# Redesigning a minibinder for proteasome assembly chaperone 4, one mutation at a time

The target is proteasome assembly chaperone 4 from Trichuris, possibly only one domain of it.

Target sequence: MNDDSGMCRTVFETCEFDEQEYHFLLNSYSESCFVWIGTSITYGDLAIALKRPNDQVCFSTKLIDKTGSPVAEALAMKLAKKMGKQVFVSCNVEMESEKVLRFINQKVFEMNLKLEQVKSNSGTV

Starting binder, a 63-residue minibinder: MSNYSKKEKKIIPPFSFFGLLLNLFSSKISEVFEKTGDLKKVKKVAKKYAKIAIKEAKKRDKQ

The two are predicted to dock like this:
């Protein structure tokens, strides 16, 4: 249908890595970002990271912890530092090998670059 | 260079509406963080809003 003046910029990709299908959703708003990663349709973990305005110190914590995995919290921290805004990450990945985690990180940052290149006109705010 | 990967498939992740709700709460969470500097309070408020958001998102998912 039509997509009106939402301030959300969205990138959604599905990738195959090591014979497993991974889904990535990035919803970027002016003051926050939501990232969901999953291999199946479930809520999974949720973490938040907050940017401090003064000294680049970020705080992060888990809000929903179903798996015990540090992936969502770690990614939220990295993204909040990179984007300079509040980031929520929900991660539903059952296999946490180091190569899978590297793939996830690389893919999310690649997708964030696409959001920046689509840009909100100035690209500097 | 515009077409680097067109394997996108239509799938609706369960968190599309959930993410919207989290964004709606994000300014209040940031406000608590900036006004109080109290990380325990920020965590408590953020967990409260996350529970509200997931409950509402689950209701939407069942429609």
């Amino acid at each position: 249908m039509n997509d009106d003046s939402g301030m959300c910029r969205t990138v959604f990709e599905t990738c195959e890595f090591d014979e497993q299908e991974y889904h990535f959703l990035l919803n970027s708003y002016s003051e926050s970002c939501f990232v969901w990663i999953g291999t199946s349709i479930t809520y999974g973990d949720l973490a938040i990271a907050l940017k401090r305005p003064n000294d680049q110190v970020c705080f992060s914590t888990k809000l929903i912890d179903k798996t015990g995995s540090p992936v969502a919290e770690a990614l939220a921290m990295k993204l909040a530092k990179k984007m300079g805004k509040q980031v929520f990450v929900s991660c539903n990945v059952e296999m946490e090998s180091e190569k899978v985690l590297r793939f996830i990180n690389q893919k999310v940052f690649e997708m964030n670059l696409k959001l920046e290149q689509v840009k909100s006109n100035s690209g500097t705010v | 260079m515009s077409n680097y990967s067109k394997k996108e498939k239509k799938i609706i992740p369960p968190f599309s509406f959930f993410g919207l709700l989290l964004n709606l709460f994000s300014s209040k969470i940031s406000e608590v963080f900036e006004k109080t500097g109290d990380l325990k309070k920020v965590k408590k408020v953020a967990k409260k809003y996350a529970k509200i958001a997931i409950k509402e998102a689950k209701k939407r998912d069942k429609q």

Everything said here about structure and binding comes from computational prediction, not from measurement.

## K to L at position 43

Position 43 lies in the binder's second helix. Measured against the starting design, which is the first working design, is the K to L mutant at position 43 better, worse or a tie?

Result: Worse, by prediction. The binder's K43 packs against T61 of the target, and L43 still does. Elsewhere, F33 gains a contact with P53 while I29 loses one with L50. One plausible reason is that leucine gives up a charged, water-friendly group beside a polar threonine and gets no new partner for it. The working design keeps K43.

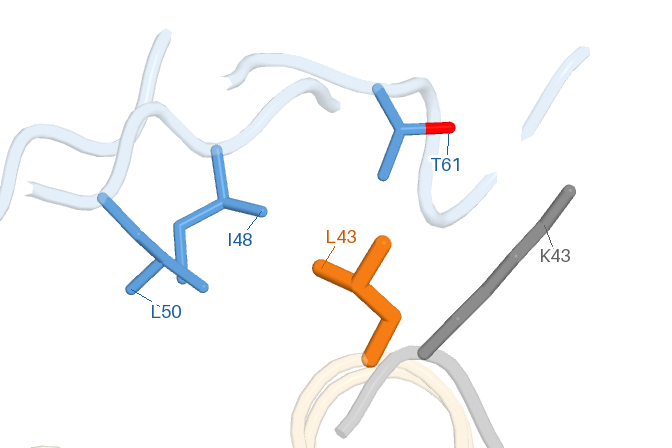
K to L at position 43, with the old side chain in gray, the new one in orange, and target residues I48, L50 and T61 in blue. Here and below, any dashes link polar atoms that lie close in one sampled model; the text goes by what most predictions agree on, which may be fewer bonds.

## A to I at position 46

Position 46 is one helical turn further along the second helix. How would binding to the target shift if the binder took on isoleucine here in place of alanine?

Result: It would probably weaken, and by a large margin. In the working design, the small A46 rests against L63 of the target. The model can't place I46 reliably against the target at all. The likely problem is size: isoleucine is much bulkier than alanine, and this spot may have no room for it. A46 stays.

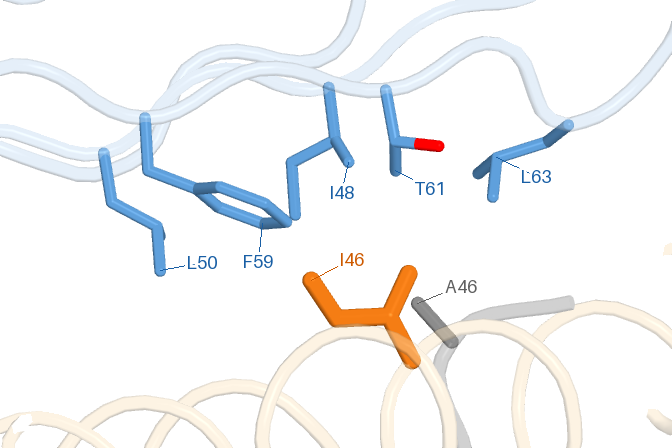
A to I at position 46, with target residues I48, L50, F59, T61 and L63.

## K to L at position 7, with I to R at position 11

Both positions are in the first helix. What is the net effect on binding when the working design takes on these two mutations together?

Result: No net effect is predicted. Residue 7 has no lasting contact with the target as either lysine or leucine. I11 packs on F12 of the target, and R11 loses that contact; P14 also lets go of W36. The lost contacts would suggest some harm, yet the prediction shows none, and the pair can't be split to see whether one mutation offsets the other. Neither is carried forward.

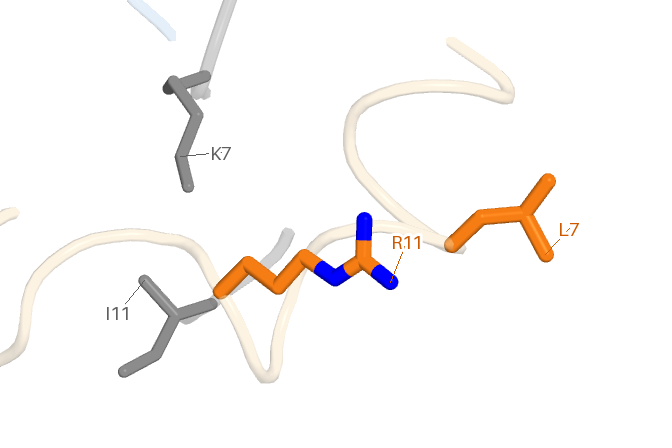
K to L at position 7 and I to R at position 11, with the old binder laid onto the new pose and no target residue close enough to draw.

## L to D at position 39

Position 39 is near the start of the second helix. Is the L to D mutant better than the working design, worse, or a tie?

Result: Better, according to the model. L39 packs on F59 of the target, and D39 keeps that contact, while I29 loses its touch on L50. The contacts alone don't account for the gain. Charge may: the target's basic R52 lies in this region, and an acidic side chain should suit it better than a greasy one. D39 joins the working design.

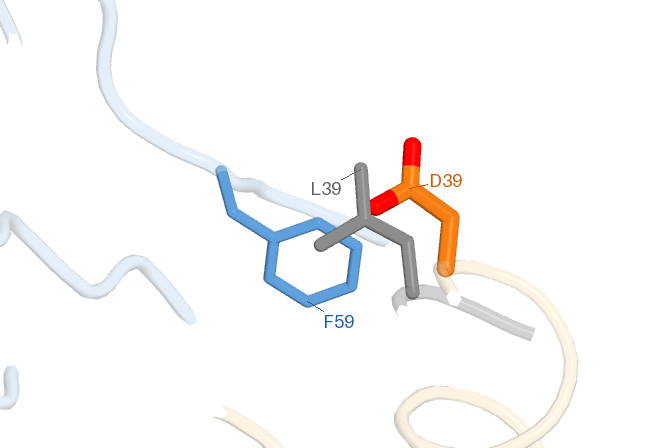
L to D at position 39, with target residue F59.

## F to K at position 15

Position 15 is in the first helix. How would binding shift if lysine replaced phenylalanine there?

Result: It would probably strengthen. F15 packs on W36, I41, T42 and Y43 of the target. K15 still lies against W36 and Y43, adds F34, and its side chain hydrogen-bonds to the backbone of I41. The contact with T42 goes, as does P14's with I41. Lysine plausibly suits the spot because its long carbon chain can pack on the aromatics while its charged end finds a polar partner. K15 is carried forward.

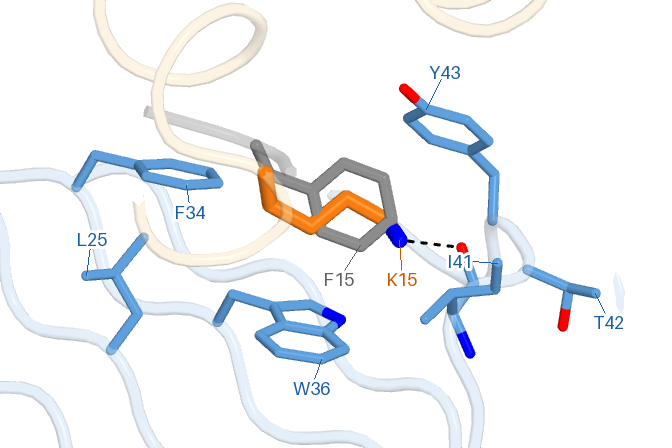
F to K at position 15, with target residues L25, F34, W36, I41, T42 and Y43.

## F to W at position 18

Position 18 is also in the first helix. What is the net effect on binding when tryptophan replaces phenylalanine in the working design?

Result: A large net loss in predicted binding. F18 packs on F34, Y43 and L46 of the target. W18 holds all three and adds S90, though P13 loses L25. More contact, then, doesn't mean a better prediction. Tryptophan's extra bulk may strain a site that phenylalanine already fills. F18 stays.

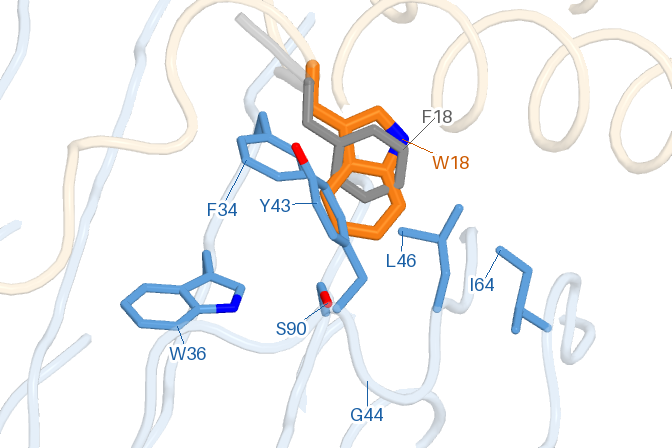
F to W at position 18, with target residues F34, W36, Y43, G44, L46, I64 and S90.

## L to F at position 20, with A to L at position 50

One mutation falls in each helix. Is this double mutant better, worse or a tie?

Result: Much worse, the model suggests. L20 only grazes Y29 of the target, whereas F20 makes a hydrogen bond to it through the binder's own backbone. A50 packs on L63; L50 trades that for L46 and I64. The whole pose shifts, and K15 loses W36, Y43 and its hydrogen bond to I41. Added bulk at position 50 could be pushing the helix out of place, but the two mutations came together, so neither can be blamed on this evidence. The working design is unchanged.

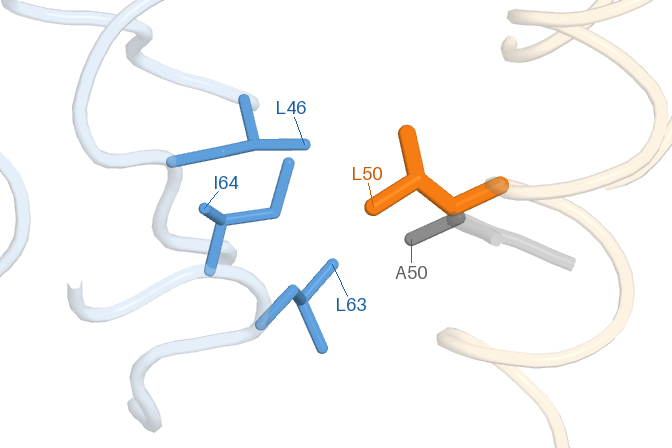
A to L at position 50, from the mutant that also carries L to F at position 20, with target residues L46, L63 and I64.

## K to D at position 51

Position 51 is in the second helix. How would binding shift if this lysine became aspartate, reversing its charge?

Result: It would likely weaken, by a lot. Neither K51 nor D51 has a lasting contact with the target. The changes appear elsewhere: A46 gains I48, while K15 loses W36, Y43 and its hydrogen bond to I41. Those losses fit a weaker interface, but the contacts don't show how a change at position 51 brings them about. K51 stays.

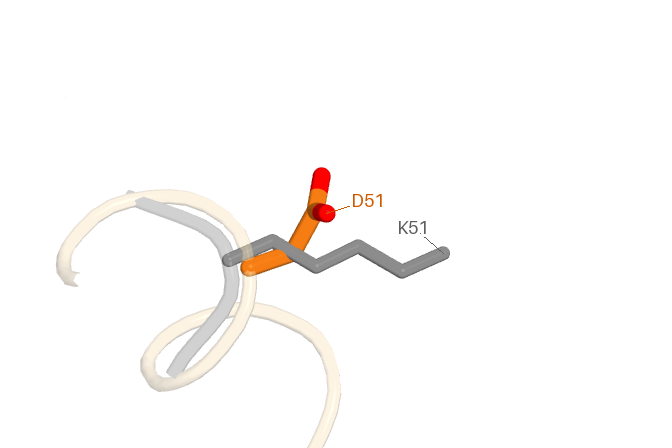
K to D at position 51, with no target residue close enough to draw.

## F to R at position 18, with L to F at position 22

These positions are one turn apart on the first helix. What is the net effect of making both mutations in the working design?

Result: A large net loss is predicted. F18 packs on F34, Y43 and L46, but R18 only brushes L25 and N27. L22 packs on F34, L46 and F88, but F22 keeps no lasting contact. The pose shifts, F17 turns to W36 and Y43, P14 gains I41, and K15 loses its contacts with W36, Y43 and I41. Putting a charge among greasy target residues is a likely part of the trouble, though the two effects can't be separated. Neither mutation is kept.

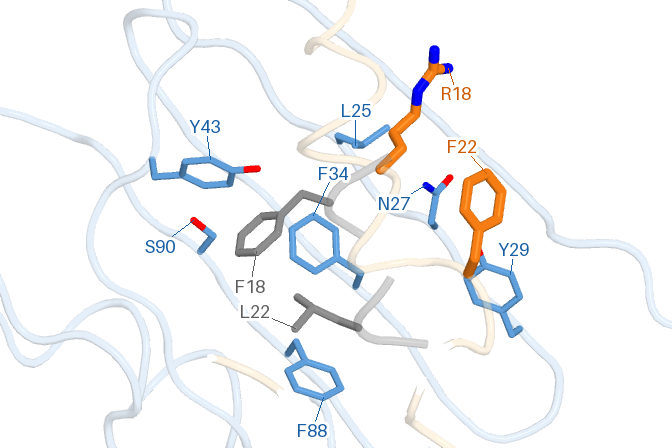
F to R at position 18 and L to F at position 22, with target residues L25, N27, Y29, F34, Y43, F88 and S90.

## F to N at position 18

Here position 18 changes alone. Is the F to N mutant better, worse or a tie?

Result: Far worse, as modelled. F18's packing on F34, Y43 and L46 has no dependable replacement, because the model can't settle N18 against the target. Asparagine is smaller and polar, so it probably can't fill a greasy, partly aromatic site. F18 stays in the working design.

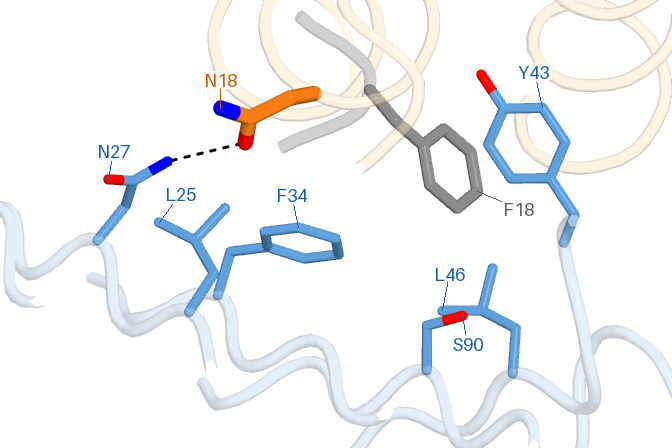
F to N at position 18, with target residues L25, N27, F34, Y43, L46 and S90.

## F to Y at position 33, with K to H at position 43

Position 33 is near the end of the first helix, and position 43 is in the second. How would binding shift if the binder took on both mutations?

Result: It would probably strengthen. Y33 keeps F33's packing on L50, K51, R52 and F59 and adds P53, though the binder's backbone hydrogen bond to R52 is lost. H43 still packs on T61 and now hydrogen-bonds to it. V42 loses F59. The new polar contact with threonine is a reasonable source of the gain, but the mutations were not tested apart. Both are carried forward.

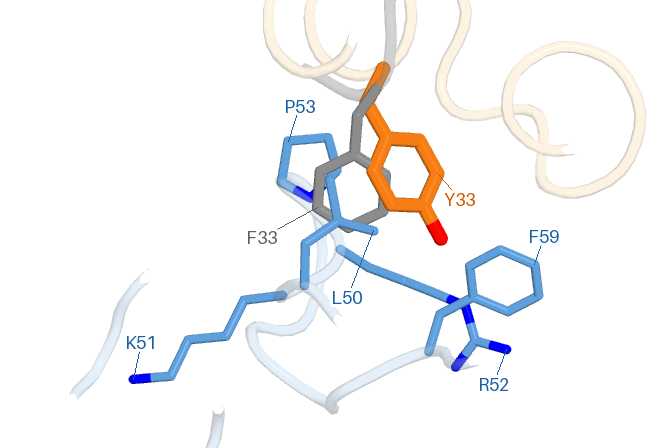
F to Y at position 33, from the mutant that also carries K to H at position 43, with target residues L50, K51, R52, P53 and F59.

## F to W at position 18, again

The same mutation now meets a working design that has gained Y33 and H43. What is its net effect on binding this time?

Result: A net loss in predicted binding, plain but not as large as before. W18 keeps F34, Y43 and L46 and adds W36 and S90, and I29 gains Q86. Once more, extra contacts come with a poorer prediction, which again fits a site with little room to spare. F18 stays.

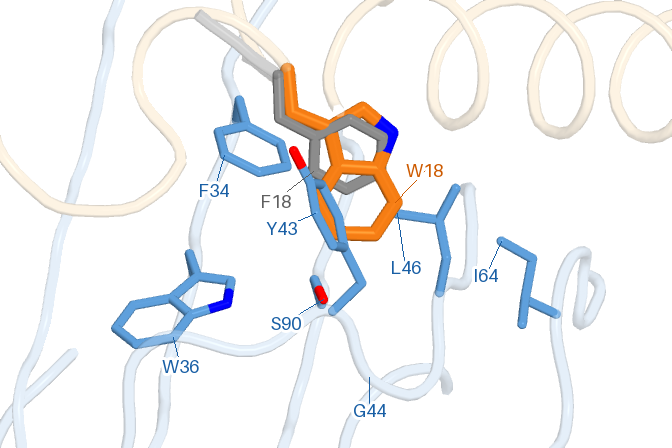
F to W at position 18 in the updated working design, with target residues F34, W36, Y43, G44, L46, I64 and S90.

## S to A at position 26

Position 26 is in the first helix, and the mutation removes a single hydroxyl group. Is the mutant better, worse or a tie?

Result: Much worse, the prediction says. The hydrogen bond from the binder's backbone at position 26 to Q86 survives. The losses are farther off: P13 and P14 both leave F12, and P14 leaves W36. Nothing in the contacts at position 26 itself explains so large a drop. S26 stays.

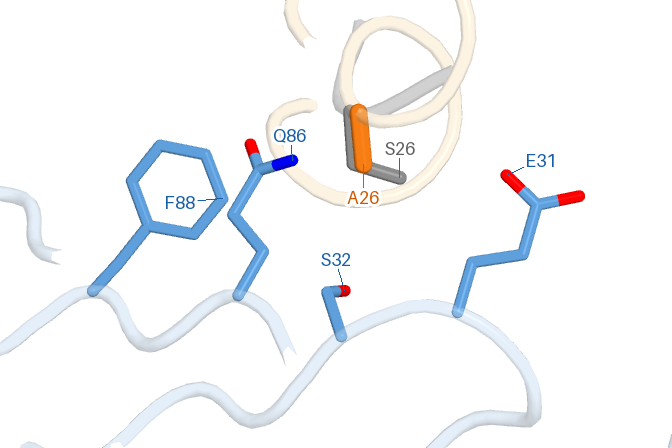
S to A at position 26, with target residues E31, S32, Q86 and F88.

## A to I at position 50

Position 50 now changes by itself. How would binding shift if isoleucine replaced alanine?

Result: It would likely weaken, and strongly. I50 keeps A50's contact with L63 and adds L46, but the pose shifts. I11 picks up H23, W36 and S40, while P14 loses F12 and K15 loses W36 and its hydrogen bond to I41. Bulk is the likely cause, with a larger side chain forcing the helix to move. A50 stays.

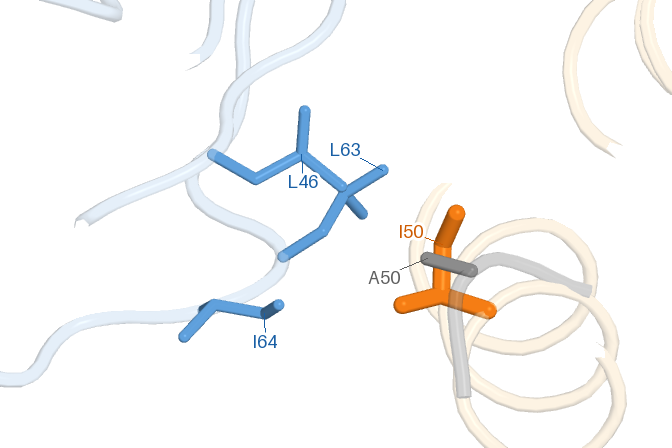
A to I at position 50, with target residues L46, L63 and I64.

## K to F at position 15

This mutation restores the starting residue in the current working design. What is the net effect on binding?

Result: A net loss, by prediction. F15 packs on F34, W36 and Y43 as K15 does, and adds I41 and T42, but it can't make the side-chain hydrogen bond to I41's backbone. P14 gains I41 and F18 loses L46. The loss of that polar contact is a fair explanation, and it agrees with the earlier swap in the other direction. K15 stays.

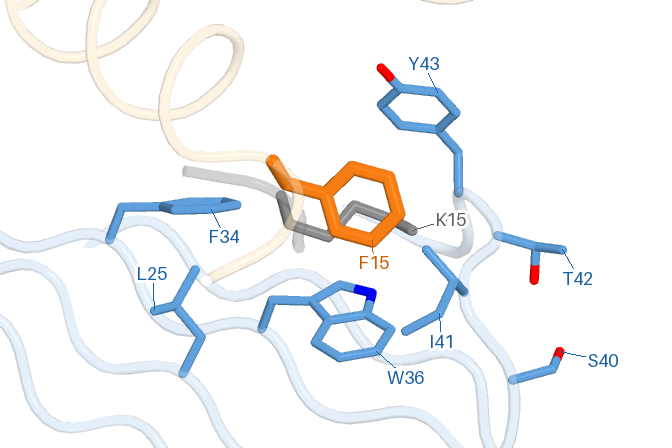
K to F at position 15, with target residues L25, F34, W36, S40, I41, T42 and Y43.

## H to W at position 43

Tryptophan is also aromatic, but larger than histidine. Is this mutant better, worse or a tie?

Result: Far worse, in the model's view. H43 packs on T61 and hydrogen-bonds to it; W43 can't be placed with any confidence. Tryptophan is probably too large and too greasy for a spot beside a polar threonine. H43 stays.

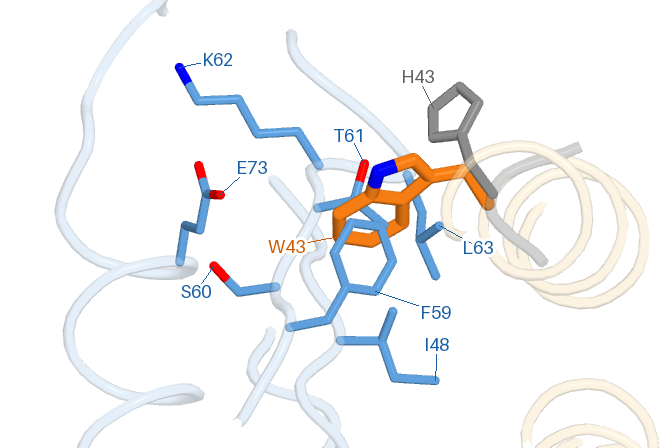
H to W at position 43, laid onto the earlier design's pose, with target residues I48, F59, S60, T61, K62, L63 and E73.

## P to Q at position 14

Position 14 is in the first helix. How would binding shift if glutamine replaced proline?

Result: It would probably strengthen. P14 packs on F12 and W36, while Q14 only skims I41 and Y43. The gains come from its neighbors: Y4 packs on F12, and K7 packs on H23 and hydrogen-bonds through its side chain to the backbone of T39. P13 loses F12 and L25, and F18 loses L46. Proline restricts the backbone, so removing it may let this end of the binder settle differently. Q14 is carried forward.

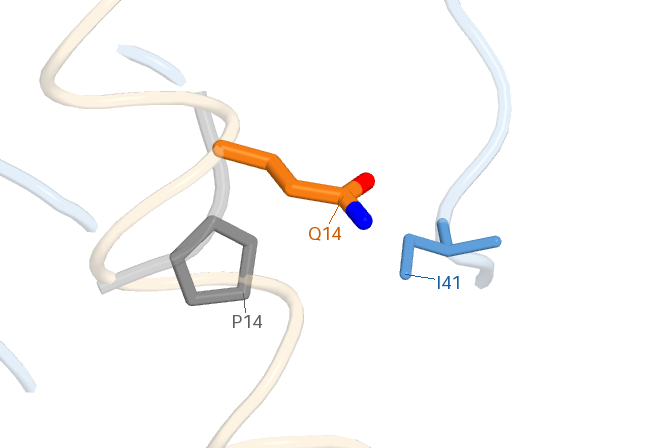
P to Q at position 14, with the old binder laid onto the new pose and target residue I41.

## The final design

The last working design is the best overall, and is predicted to bind far better than the start. It carries Q14, K15, Y33, D39 and H43.

Final binder: MSNYSKKEKKIIPQKSFFGLLLNLFSSKISEVYEKTGDDKKVHKVAKKYAKIAIKEAKKRDKQ

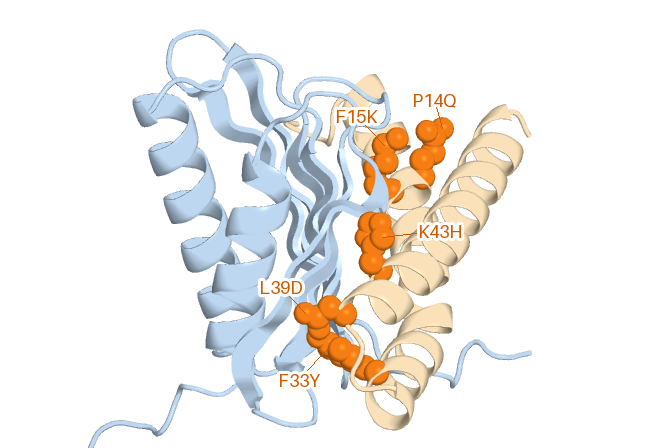
The whole final complex, with the target in pale blue, the binder in pale orange, and the side chains that differ from the start as orange spheres.

## What this target wants from a binder

The predictions favor a greasy core with polar contacts around it. At position 18, phenylalanine sits against F34 and Y43; tryptophan and asparagine both fare worse, as does arginine when paired with a change at 22. L22 belongs to the same core, packing on F34, L46 and F88.

Positions 46 and 50 call for alanine against L63. Isoleucine is predicted to hurt at either one, so avoid bulk there.

Around the core, polar side chains do well where they find partners. K15 reaches the backbone of I41 and outperforms phenylalanine in both directions tested. D39 forms a salt bridge with R52 in the final model. H43 hydrogen-bonds to T61, where leucine and tryptophan do worse, and Y33 covers L50 through P53 and F59, although those two gains arrived together. Q14 touches little itself, but its arrival brings Y4 and K7 into contact.

Finally, leave S26 and K51 alone: changing either is predicted to cost a great deal, for reasons the contacts don't reveal. And don't count contacts as proof of improvement, since tryptophan at position 18 adds them and still loses.